The starting design is a 120-residue nanobody (VHH) that has no reliably predicted position on its target, an OmpA family protein from Flavobacterium soyae. All structures here are computed rather than measured, as is every verdict on whether a mutation strengthens, weakens or maintains binding.

Target sequence: MTDIIKYLKNVKNTSVLVAGHSDNVGNRDLNIALAQKRADFSKNYLIKNGIEASRIVTESKGPDEPIGDNMTSEGKASNRRTVITIK

Starting nanobody sequence: QVQLQESGGGLVQAGGSLRLSCAASGRTSSIAGVAWFRQTPGKEREFVAAIHWDLGIELYADSVKGRLTISRGNAKNTVSLQMNVLKPDDTAVYYCAAGPGADLFTFRYWGQGTQVTVSS

Folding the sequences together gives this model.
Amino acid sequence: MTDIIKYLKNVKNTSVLVAGHSDNVGNRDLNIALAQKRADFSKNYLIKNGIEASRIVTESKGPDEPIGDNMTSEGKASNRRTVITIK
Amino acid sequence: QVQLQESGGGLVQAGGSLRLSCAASGRTSSIAGVAWFRQTPGKEREFVAAIHWDLGIELYADSVKGRLTISRGNAKNTVSLQMNVLKPDDTAVYYCAAGPGADLFTFRYWGQGTQVTVSS
Repeated sequence: MTDIIKYLKNVKNTSVLVAGHSDNVGNRDLNIALAQKRADFSKNYLIKNGIEASRIVTESKGPDEPIGDNMTSEGKASNRRTVITIK
Repeated sequence: QVQLQESGGGLVQAGGSLRLSCAASGRTSSIAGVAWFRQTPGKEREFVAAIHWDLGIELYADSVKGRLTISRGNAKNTVSLQMNVLKPDDTAVYYCAAGPGADLFTFRYWGQGTQVTVSS
């Protein structure tokens, strides 16, 4: 079975971009900070699993890039996410 | 034991869209996420996208960035892969895979695959 950590180790010269996202509930500045903490949590998880910190870049998108309808509970849940892109 | 079944594959012209689904059954409480892989004959299986619903993590390979979206489906234990602006290079058998909740990156269960063919 191939796993994602093994995949990331096999493509060693790539960057791993970690973007945190939130729903639109509450204060915008707080949501930007919470989204950053979400991204940082995922970065730390990757480091714990052997991915070099120098390969990992985090950012916060706050509530600005929704993929779900913020008027519904299901949509808000979909927007509270971490998006990891391998470059 | 978990059973995975892909659906939604087919033939589509370049630039078109498809929506793949992965339905899980059995002991689904033992899984916390689903990944999609794809494979063309003669090549290694390639990671496409993954979602971990307890941690709220989505991962995408660079080759599909901006064109594919992974999400939890409305039905219980269903994950969808929305595929837009499809290219002939996206032609492959697409497999969903699932792993235990404590191990985001180990995939123990695999589906049978669904063929996606993108004509030029």

Residues are numbered sequentially along each chain, not by an antibody scheme. Every mutation is in the binder, whose variable loops are CDR1, CDR2 and CDR3.

Trial 1. What do p.Leu55Asn in CDR2 and p.Phe105Leu in CDR3 do to the starting design?

Prediction: The pair underperforms in silico and is dropped. One mutation makes a hydrophobic side chain polar and the other removes an aromatic ring, but neither design is placed firmly enough for contacts to explain the result.

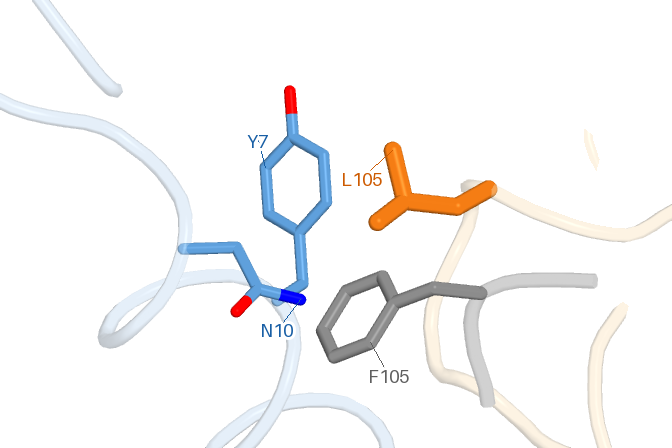
The site of p.Phe105Leu, with the old binder laid onto the new pose, shows the old side chain in gray, the new one in orange and target Tyr7 and Asn10 in blue. Here and below, any dashes link polar atoms that lie close in one sampled model; the description keeps to bonds found in a majority of the models.

Trial 2. How does p.Arg108Asn, which removes a positive charge from CDR3, fare?

Prediction: It is predicted to be harmless, with no real gain either. The binder's position remains uncertain, and the starting design stays.

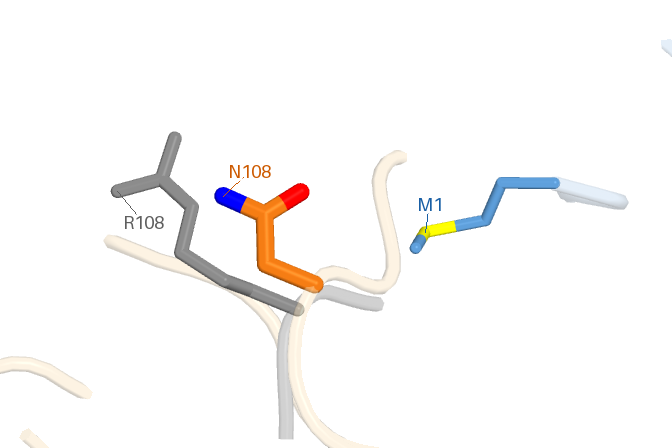
The mutation p.Arg108Asn is shown with target Met1.

Trial 3. What follows from p.Ile57Glu in CDR2 together with p.Arg108Lys?

Prediction: Predicted affinity decreases, so neither is kept. Binder position 57 gains a negative charge while 108 stays positive, but there are no dependable contacts to interpret.

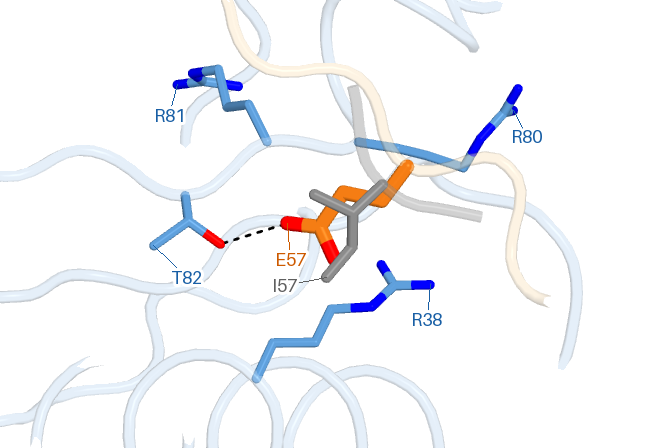
With the old binder laid onto the new pose, p.Ile57Glu appears beside target Arg38, Arg80, Arg81 and Thr82.

Trial 4. What if the same positions receive p.Ile57Asn and p.Arg108Phe?

Prediction: This variant is inferior by the score and is set aside. An amide in CDR2 and a ring in CDR3 still leave the binder without a clear placement, so the cause is unknown.

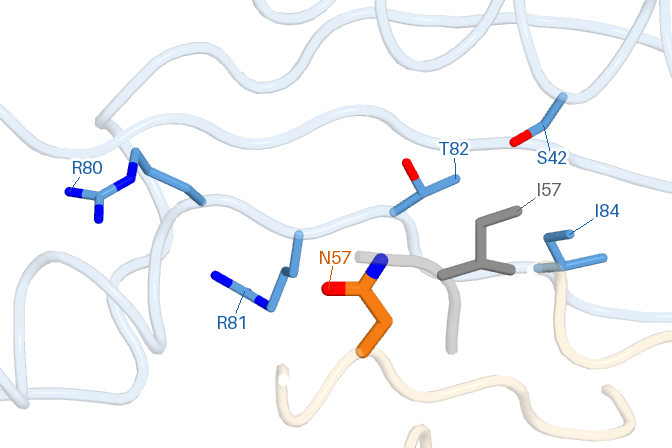
The mutation p.Ile57Asn is drawn with target Ser42, Arg80, Arg81, Thr82 and Ile84.

Trial 5. How does p.Glu58Ile in CDR2 compare with the starting design?

Prediction: It outperforms the start in silico and becomes the best design so far. A credible pose now emerges, in which binder Ile58 hydrogen-bonds, backbone to backbone, with target Thr82 and Ile84 and rests against target Val83. These target residues lie in a strand, so the arrangement resembles β-sheet pairing. Isoleucine probably suits it better than charged glutamate because it favors an extended backbone and offers the valine a nonpolar neighbor.

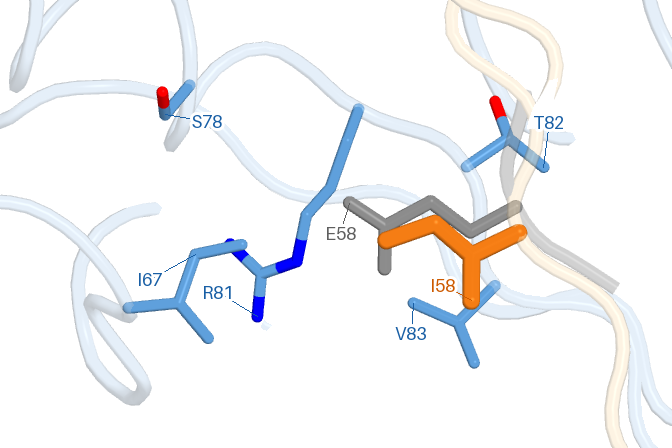
The mutation p.Glu58Ile is shown among target Ile67, Ser78, Arg81, Thr82 and Val83.

Trial 6. What is the effect of p.Leu59Pro, one residue further along CDR2?

Prediction: Predicted affinity is far lower, and leucine stays. Binder Leu59 lies against target Ile4, Ile84 and Ile86, whereas the proline variant can no longer be placed with confidence. Proline lacks a backbone NH and restricts the chain's shape, so it may disrupt the neighboring strand pairing as well as remove leucine's hydrophobic reach.

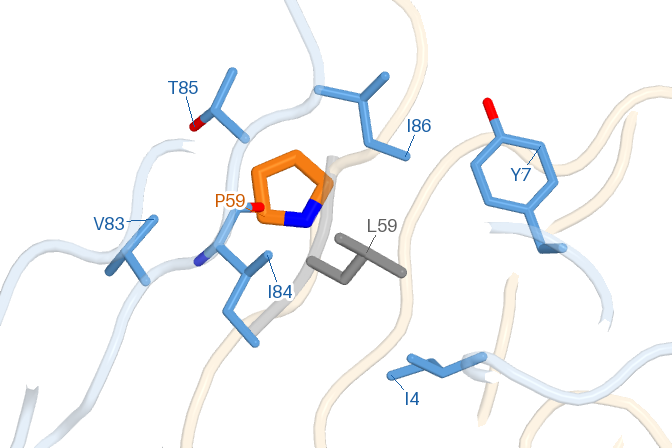
The p.Leu59Pro variant is laid onto the earlier design's pose, with target Ile4, Tyr7, Ile84 and Ile86 among the residues drawn.

Trial 7. How do p.Ala102Ser and p.Phe107Leu, both in CDR3, affect the design?

Prediction: Together they are predicted to be helpful, and both are carried forward. Binder Ala102 has no lasting contact, while Ser102 grazes target Tyr45. Binder Phe107 brushes target Met1 and Asp3, and Leu107 brushes only Met1. Elsewhere, binder Leu55 and Ile57 settle against target Tyr45, and binder Phe105 against target Ile5. The benefit may come from this broader nonpolar fit, though neither mutation can be credited alone.

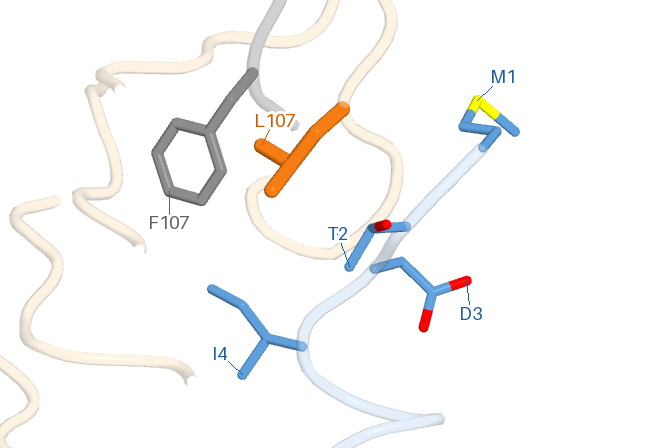
The mutation p.Phe107Leu appears with target Met1, Thr2, Asp3 and Ile4.

Trial 8. What does p.Ser30Gly in CDR1 do?

Prediction: Predicted affinity increases, making this the best design so far. Neither serine nor glycine makes sustained contact with the target. Binder Leu107 gains packing against target Ile4, while binder Ile57 loses its contact with target Tyr45. Glycine's flexibility might let the loops adjust, but the contacts give no clear explanation.

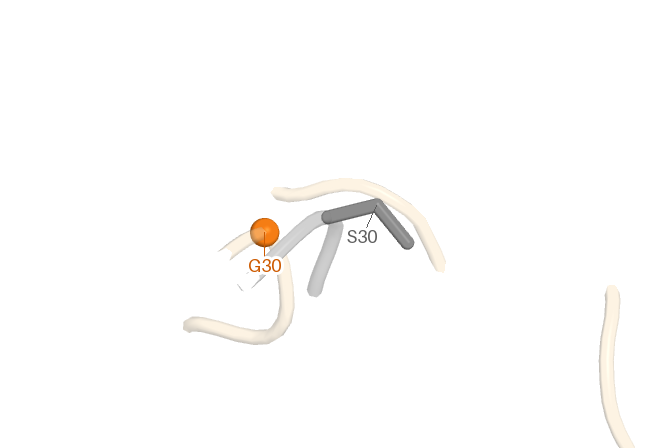
The site of p.Ser30Gly is shown, with no target residue near enough to draw.

Trial 9. What comes of combining p.Ala35Tyr in CDR1 with p.Ile58Leu?

Prediction: The combination is inferior by the score and is not kept. Binder Tyr35 presses on target Ile4, which alanine only skims, and binder Leu58 preserves the backbone bonds and the contact with target Val83. However, binder Asp62 loses its packing with target Ile86, binder Leu107 leaves target Ile4, and the backbone hydrogen bond from binder Leu104 to target Tyr45 disappears. The bulky tyrosine may displace its neighbors, or leucine may suit the strand less well.

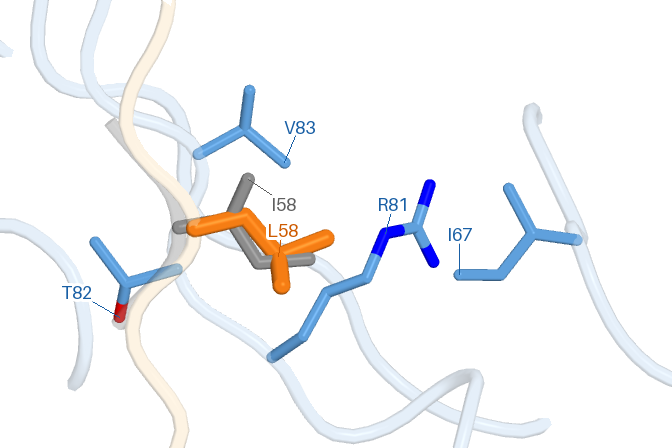
The mutation p.Ile58Leu is drawn with target Ile67, Arg81, Thr82 and Val83.

Trial 10. How does the design respond to p.Phe105Tyr and p.Leu107Met?

Prediction: It underperforms by a wide margin in silico, and both mutations are discarded. Binder Phe105 and Leu107 both lean on target Ile4, and neither replacement does. Tyr105 instead meets target Thr2 and Tyr45, with backbone hydrogen bonds to target Thr2 and Asp3, while Met107 just reaches Asp3. Binder Leu104 also loses its bond to target Tyr45. Although binder Ile58 gains target Arg81 and binder Leu59 gains target Ile4, the new contacts apparently cannot replace CDR3's hydrophobic hold.

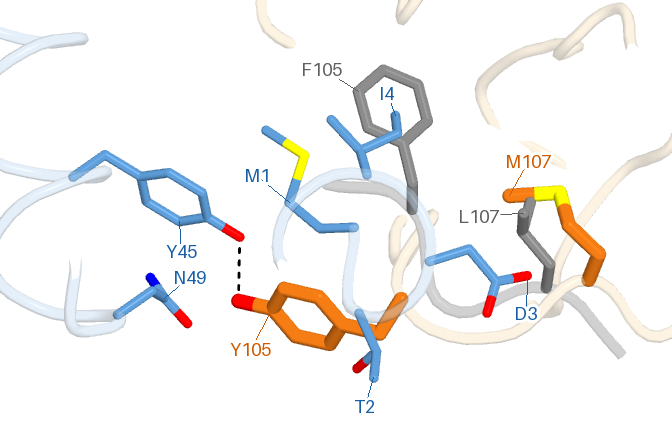
The mutations p.Phe105Tyr and p.Leu107Met appear with target Met1, Thr2, Asp3, Ile4, Tyr45 and Asn49.

Trial 11. What happens with p.Leu59Ser in CDR2 and p.Thr106Ile in CDR3?

Prediction: Predicted affinity decreases sharply, leaving the best design so far unchanged. Binder Ser59 still contacts target Ile84, and binder Ile106 grazes target Asp3, where threonine has no stable contact. Binder Asp62 shifts from target Ile86 to Thr85, binder Phe47 picks up Ile86, and binder Leu107 moves from target Ile4 to Asp3. A small polar serine plausibly covers the hydrophobic strand poorly, but its effect is not isolated.

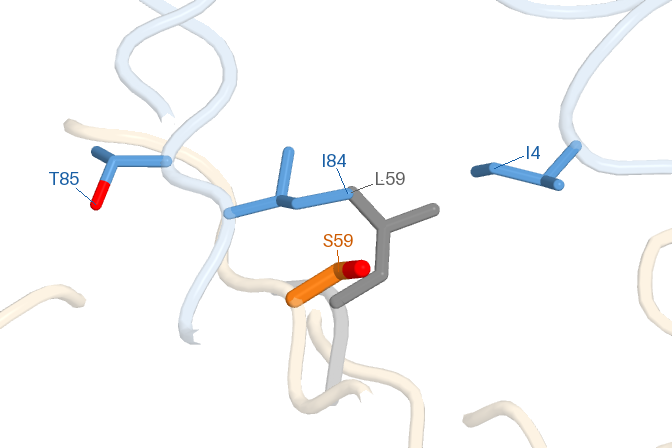
The mutation p.Leu59Ser is shown with target Ile4, Ile84 and Thr85.

Trial 12. Where do p.Asp103Glu and p.Leu107Phe in CDR3 leave the design?

Prediction: The pair is predicted to be very harmful and is dropped. Binder Asp103 lightly touches target Tyr45, while Glu103 has no persistent partner. Binder Phe107 contacts target Ile4 as leucine does, and binder Leu59 now reaches it too, but binder Leu104 loses its backbone bond to Tyr45. The larger side chains may distort CDR3, although these modest shifts do not fully explain so large a decline.

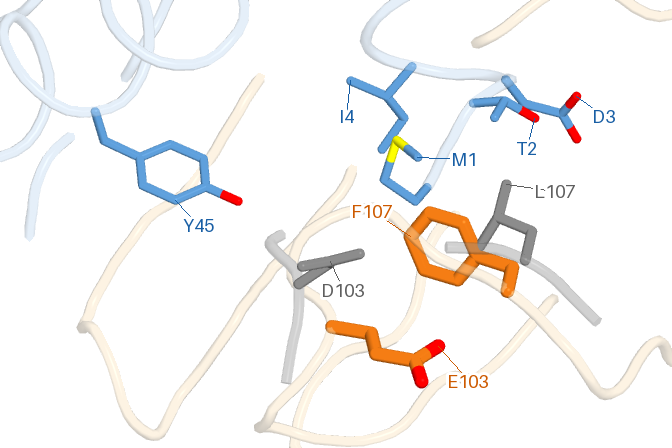
The mutations p.Leu107Phe and p.Asp103Glu are drawn with target Met1, Thr2, Asp3, Ile4 and Tyr45.

Trial 13. What results from placing adjacent rings in CDR2 with p.Ile57Phe and p.Ile58Phe?

Prediction: The variant is superior by the score and becomes the best design so far. Binder Ile57 contacts only target Ile84, whereas Phe57 also reaches Ser42, Tyr45 and Thr82, bridging a target helix and the strand. Binder Phe58 keeps the backbone pairing and extends its packing from target Val83 to Ile67 and Arg81. Meanwhile, binder Phe47 replaces Asp62 in packing against target Ile86, and binder Leu107 trades target Ile4 for Asp3. The rings probably help by covering more surface while leaving the pairing intact.

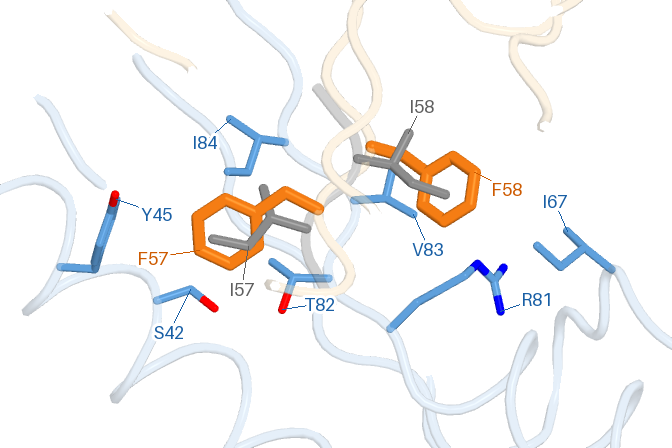
The mutations p.Ile57Phe and p.Ile58Phe appear among target Ser42, Tyr45, Ile67, Arg81, Thr82, Val83 and Ile84.

Trial 14. How does p.Leu104Tyr in CDR3 fare?

Prediction: Predicted affinity is lower, so leucine is retained. Binder Leu104 sits against target Ile4, but tyrosine makes only a glancing contact with target Tyr45. The larger, more polar ring seems unable to take leucine's place beside the isoleucine.

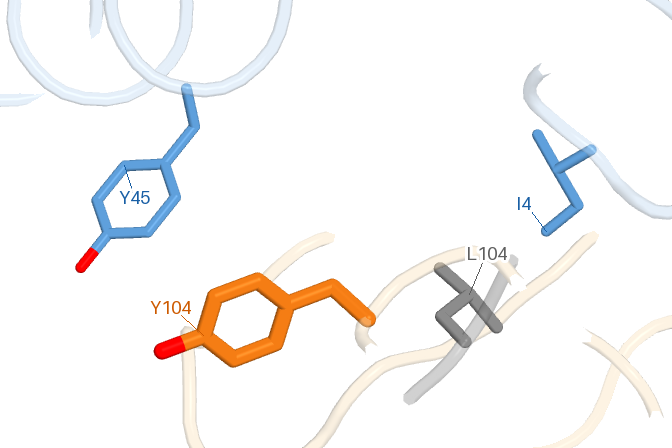
The mutation p.Leu104Tyr is shown with target Ile4 and Tyr45.

Trial 15. What does p.Phe58Ile do when binder Phe57 stays in place?

Prediction: It is far inferior by the score, and Phe58 remains. Phenylalanine pairs with the target strand and covers target Ile67, Arg81 and Val83, while the isoleucine variant has no trustworthy pose. This isolates Phe58 as important in the present sequence. Because Ile58 supports a pose in earlier designs with Ile57, the needs of position 58 appear to depend on its neighbor.

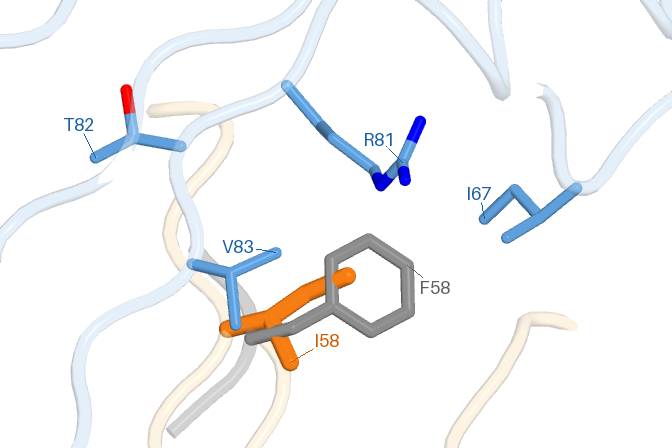
The mutation p.Phe58Ile is drawn with target Ile67, Arg81, Thr82 and Val83.

Trial 16. What is the outcome of p.Leu59Tyr?

Prediction: The mutation is predicted to be strongly harmful and is not adopted. Binder Tyr59 keeps leucine's contact with target Ile84 and adds target Ile4, but binder Phe58 loses target Ile67. Extra bulk may push the paired segment out of position. Alongside the proline and serine variants, this suggests that position 59 needs a medium-sized hydrophobic residue compatible with a strand.

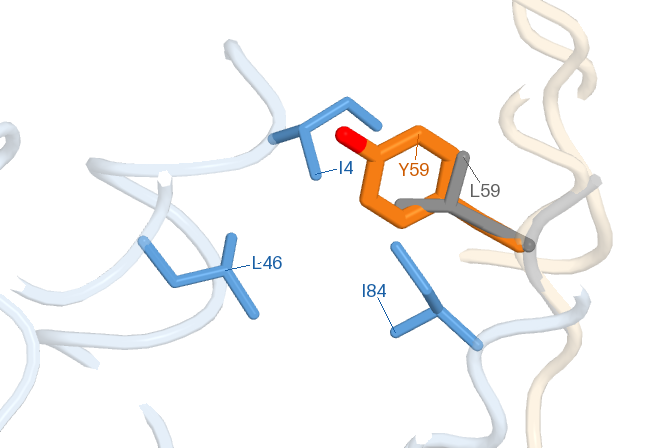
The mutation p.Leu59Tyr appears with target Ile4, Leu46 and Ile84.

Trial 17. How does p.Leu104Pro compare with the best design so far?

Prediction: It underperforms in silico and is set aside. Binder Pro104 rests on target Tyr45 instead of Ile4, and binder Lys65 gains a hydrogen bond to target Thr85. Both proline and tyrosine give up Ile4, which points to that contact as leucine's likely contribution.

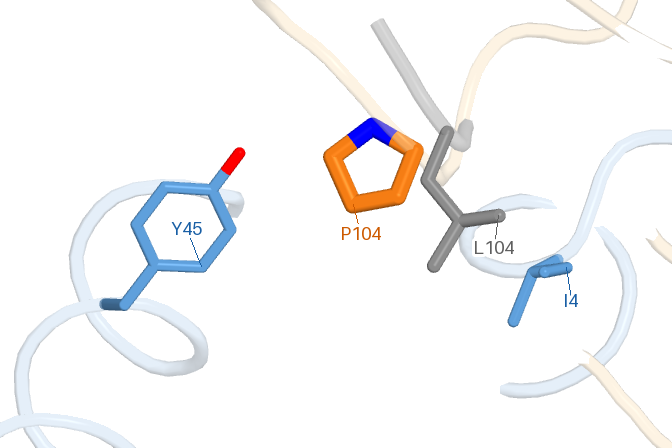
The mutation p.Leu104Pro is shown beside target Ile4 and Tyr45.

Trial 18. What follows from p.Ala50Asp in CDR2?

Prediction: Predicted affinity is much lower, and alanine stays. Binder Ala50 lies just within reach of target Ile4, and with aspartate the binder's placement becomes uncertain. A likely reason is the cost of burying a charge next to a hydrophobic surface.

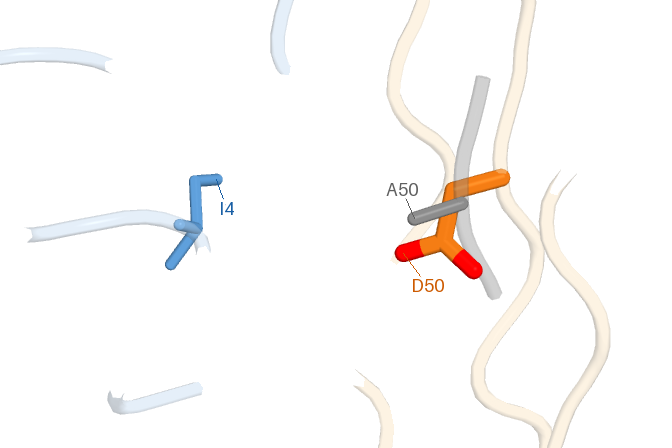
The mutation p.Ala50Asp is drawn with target Ile4.

The overall best design comes from trial 13 and carries p.Ser30Gly, p.Ile57Phe, p.Glu58Phe, p.Ala102Ser and p.Phe107Leu relative to the start. It far outperforms the starting design in silico, and its interface is predicted with moderate confidence.

Final nanobody sequence: QVQLQESGGGLVQAGGSLRLSCAASGRTSGIAGVAWFRQTPGKEREFVAAIHWDLGFFLYADSVKGRLTISRGNAKNTVSLQMNVLKPDDTAVYYCAAGPGSDLFTLRYWGQGTQVTVSS

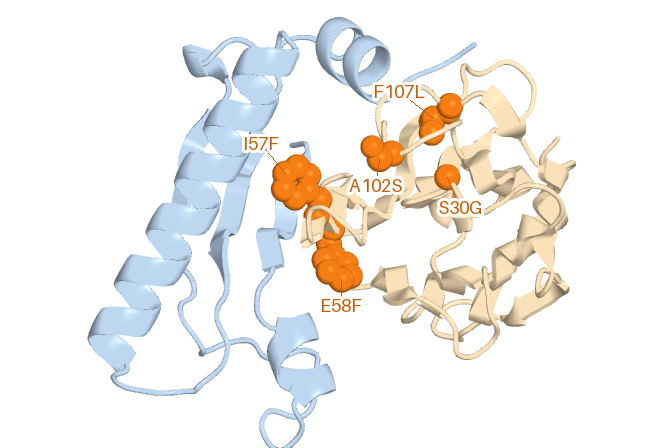
The whole final complex shows the target in pale blue and the binder in pale orange, with side chains that differ from the start as orange spheres.

The predictions favor a binder that pairs with the target strand from Thr82 to Ile86, here through the backbones of binder Gly56, Phe58, Tyr60 and Asp62. They favor phenylalanines together at binder positions 57 and 58, with the clearest evidence for 58, and leucine at 59. In the model, binder Asp62 also forms a salt bridge with target Lys87, though no trial tests it.

They also favor hydrophobic cover for the target's helices, with binder Phe47, Leu104 and Phe105 around target Ile4, and binder Leu55, Phe57 and Phe105 against target Tyr45. Glycine is preferred to serine at binder position 30, while support for Ser102 and Leu107 comes only from paired mutations. The changes to avoid in the binder, by these predictions, are a negative charge at 50 or 58, proline or tyrosine at 59 or 104, and probably a small polar residue at 59. Added contacts alone are a poor guide, since several variants gain some while losing others and are predicted to bind more weakly.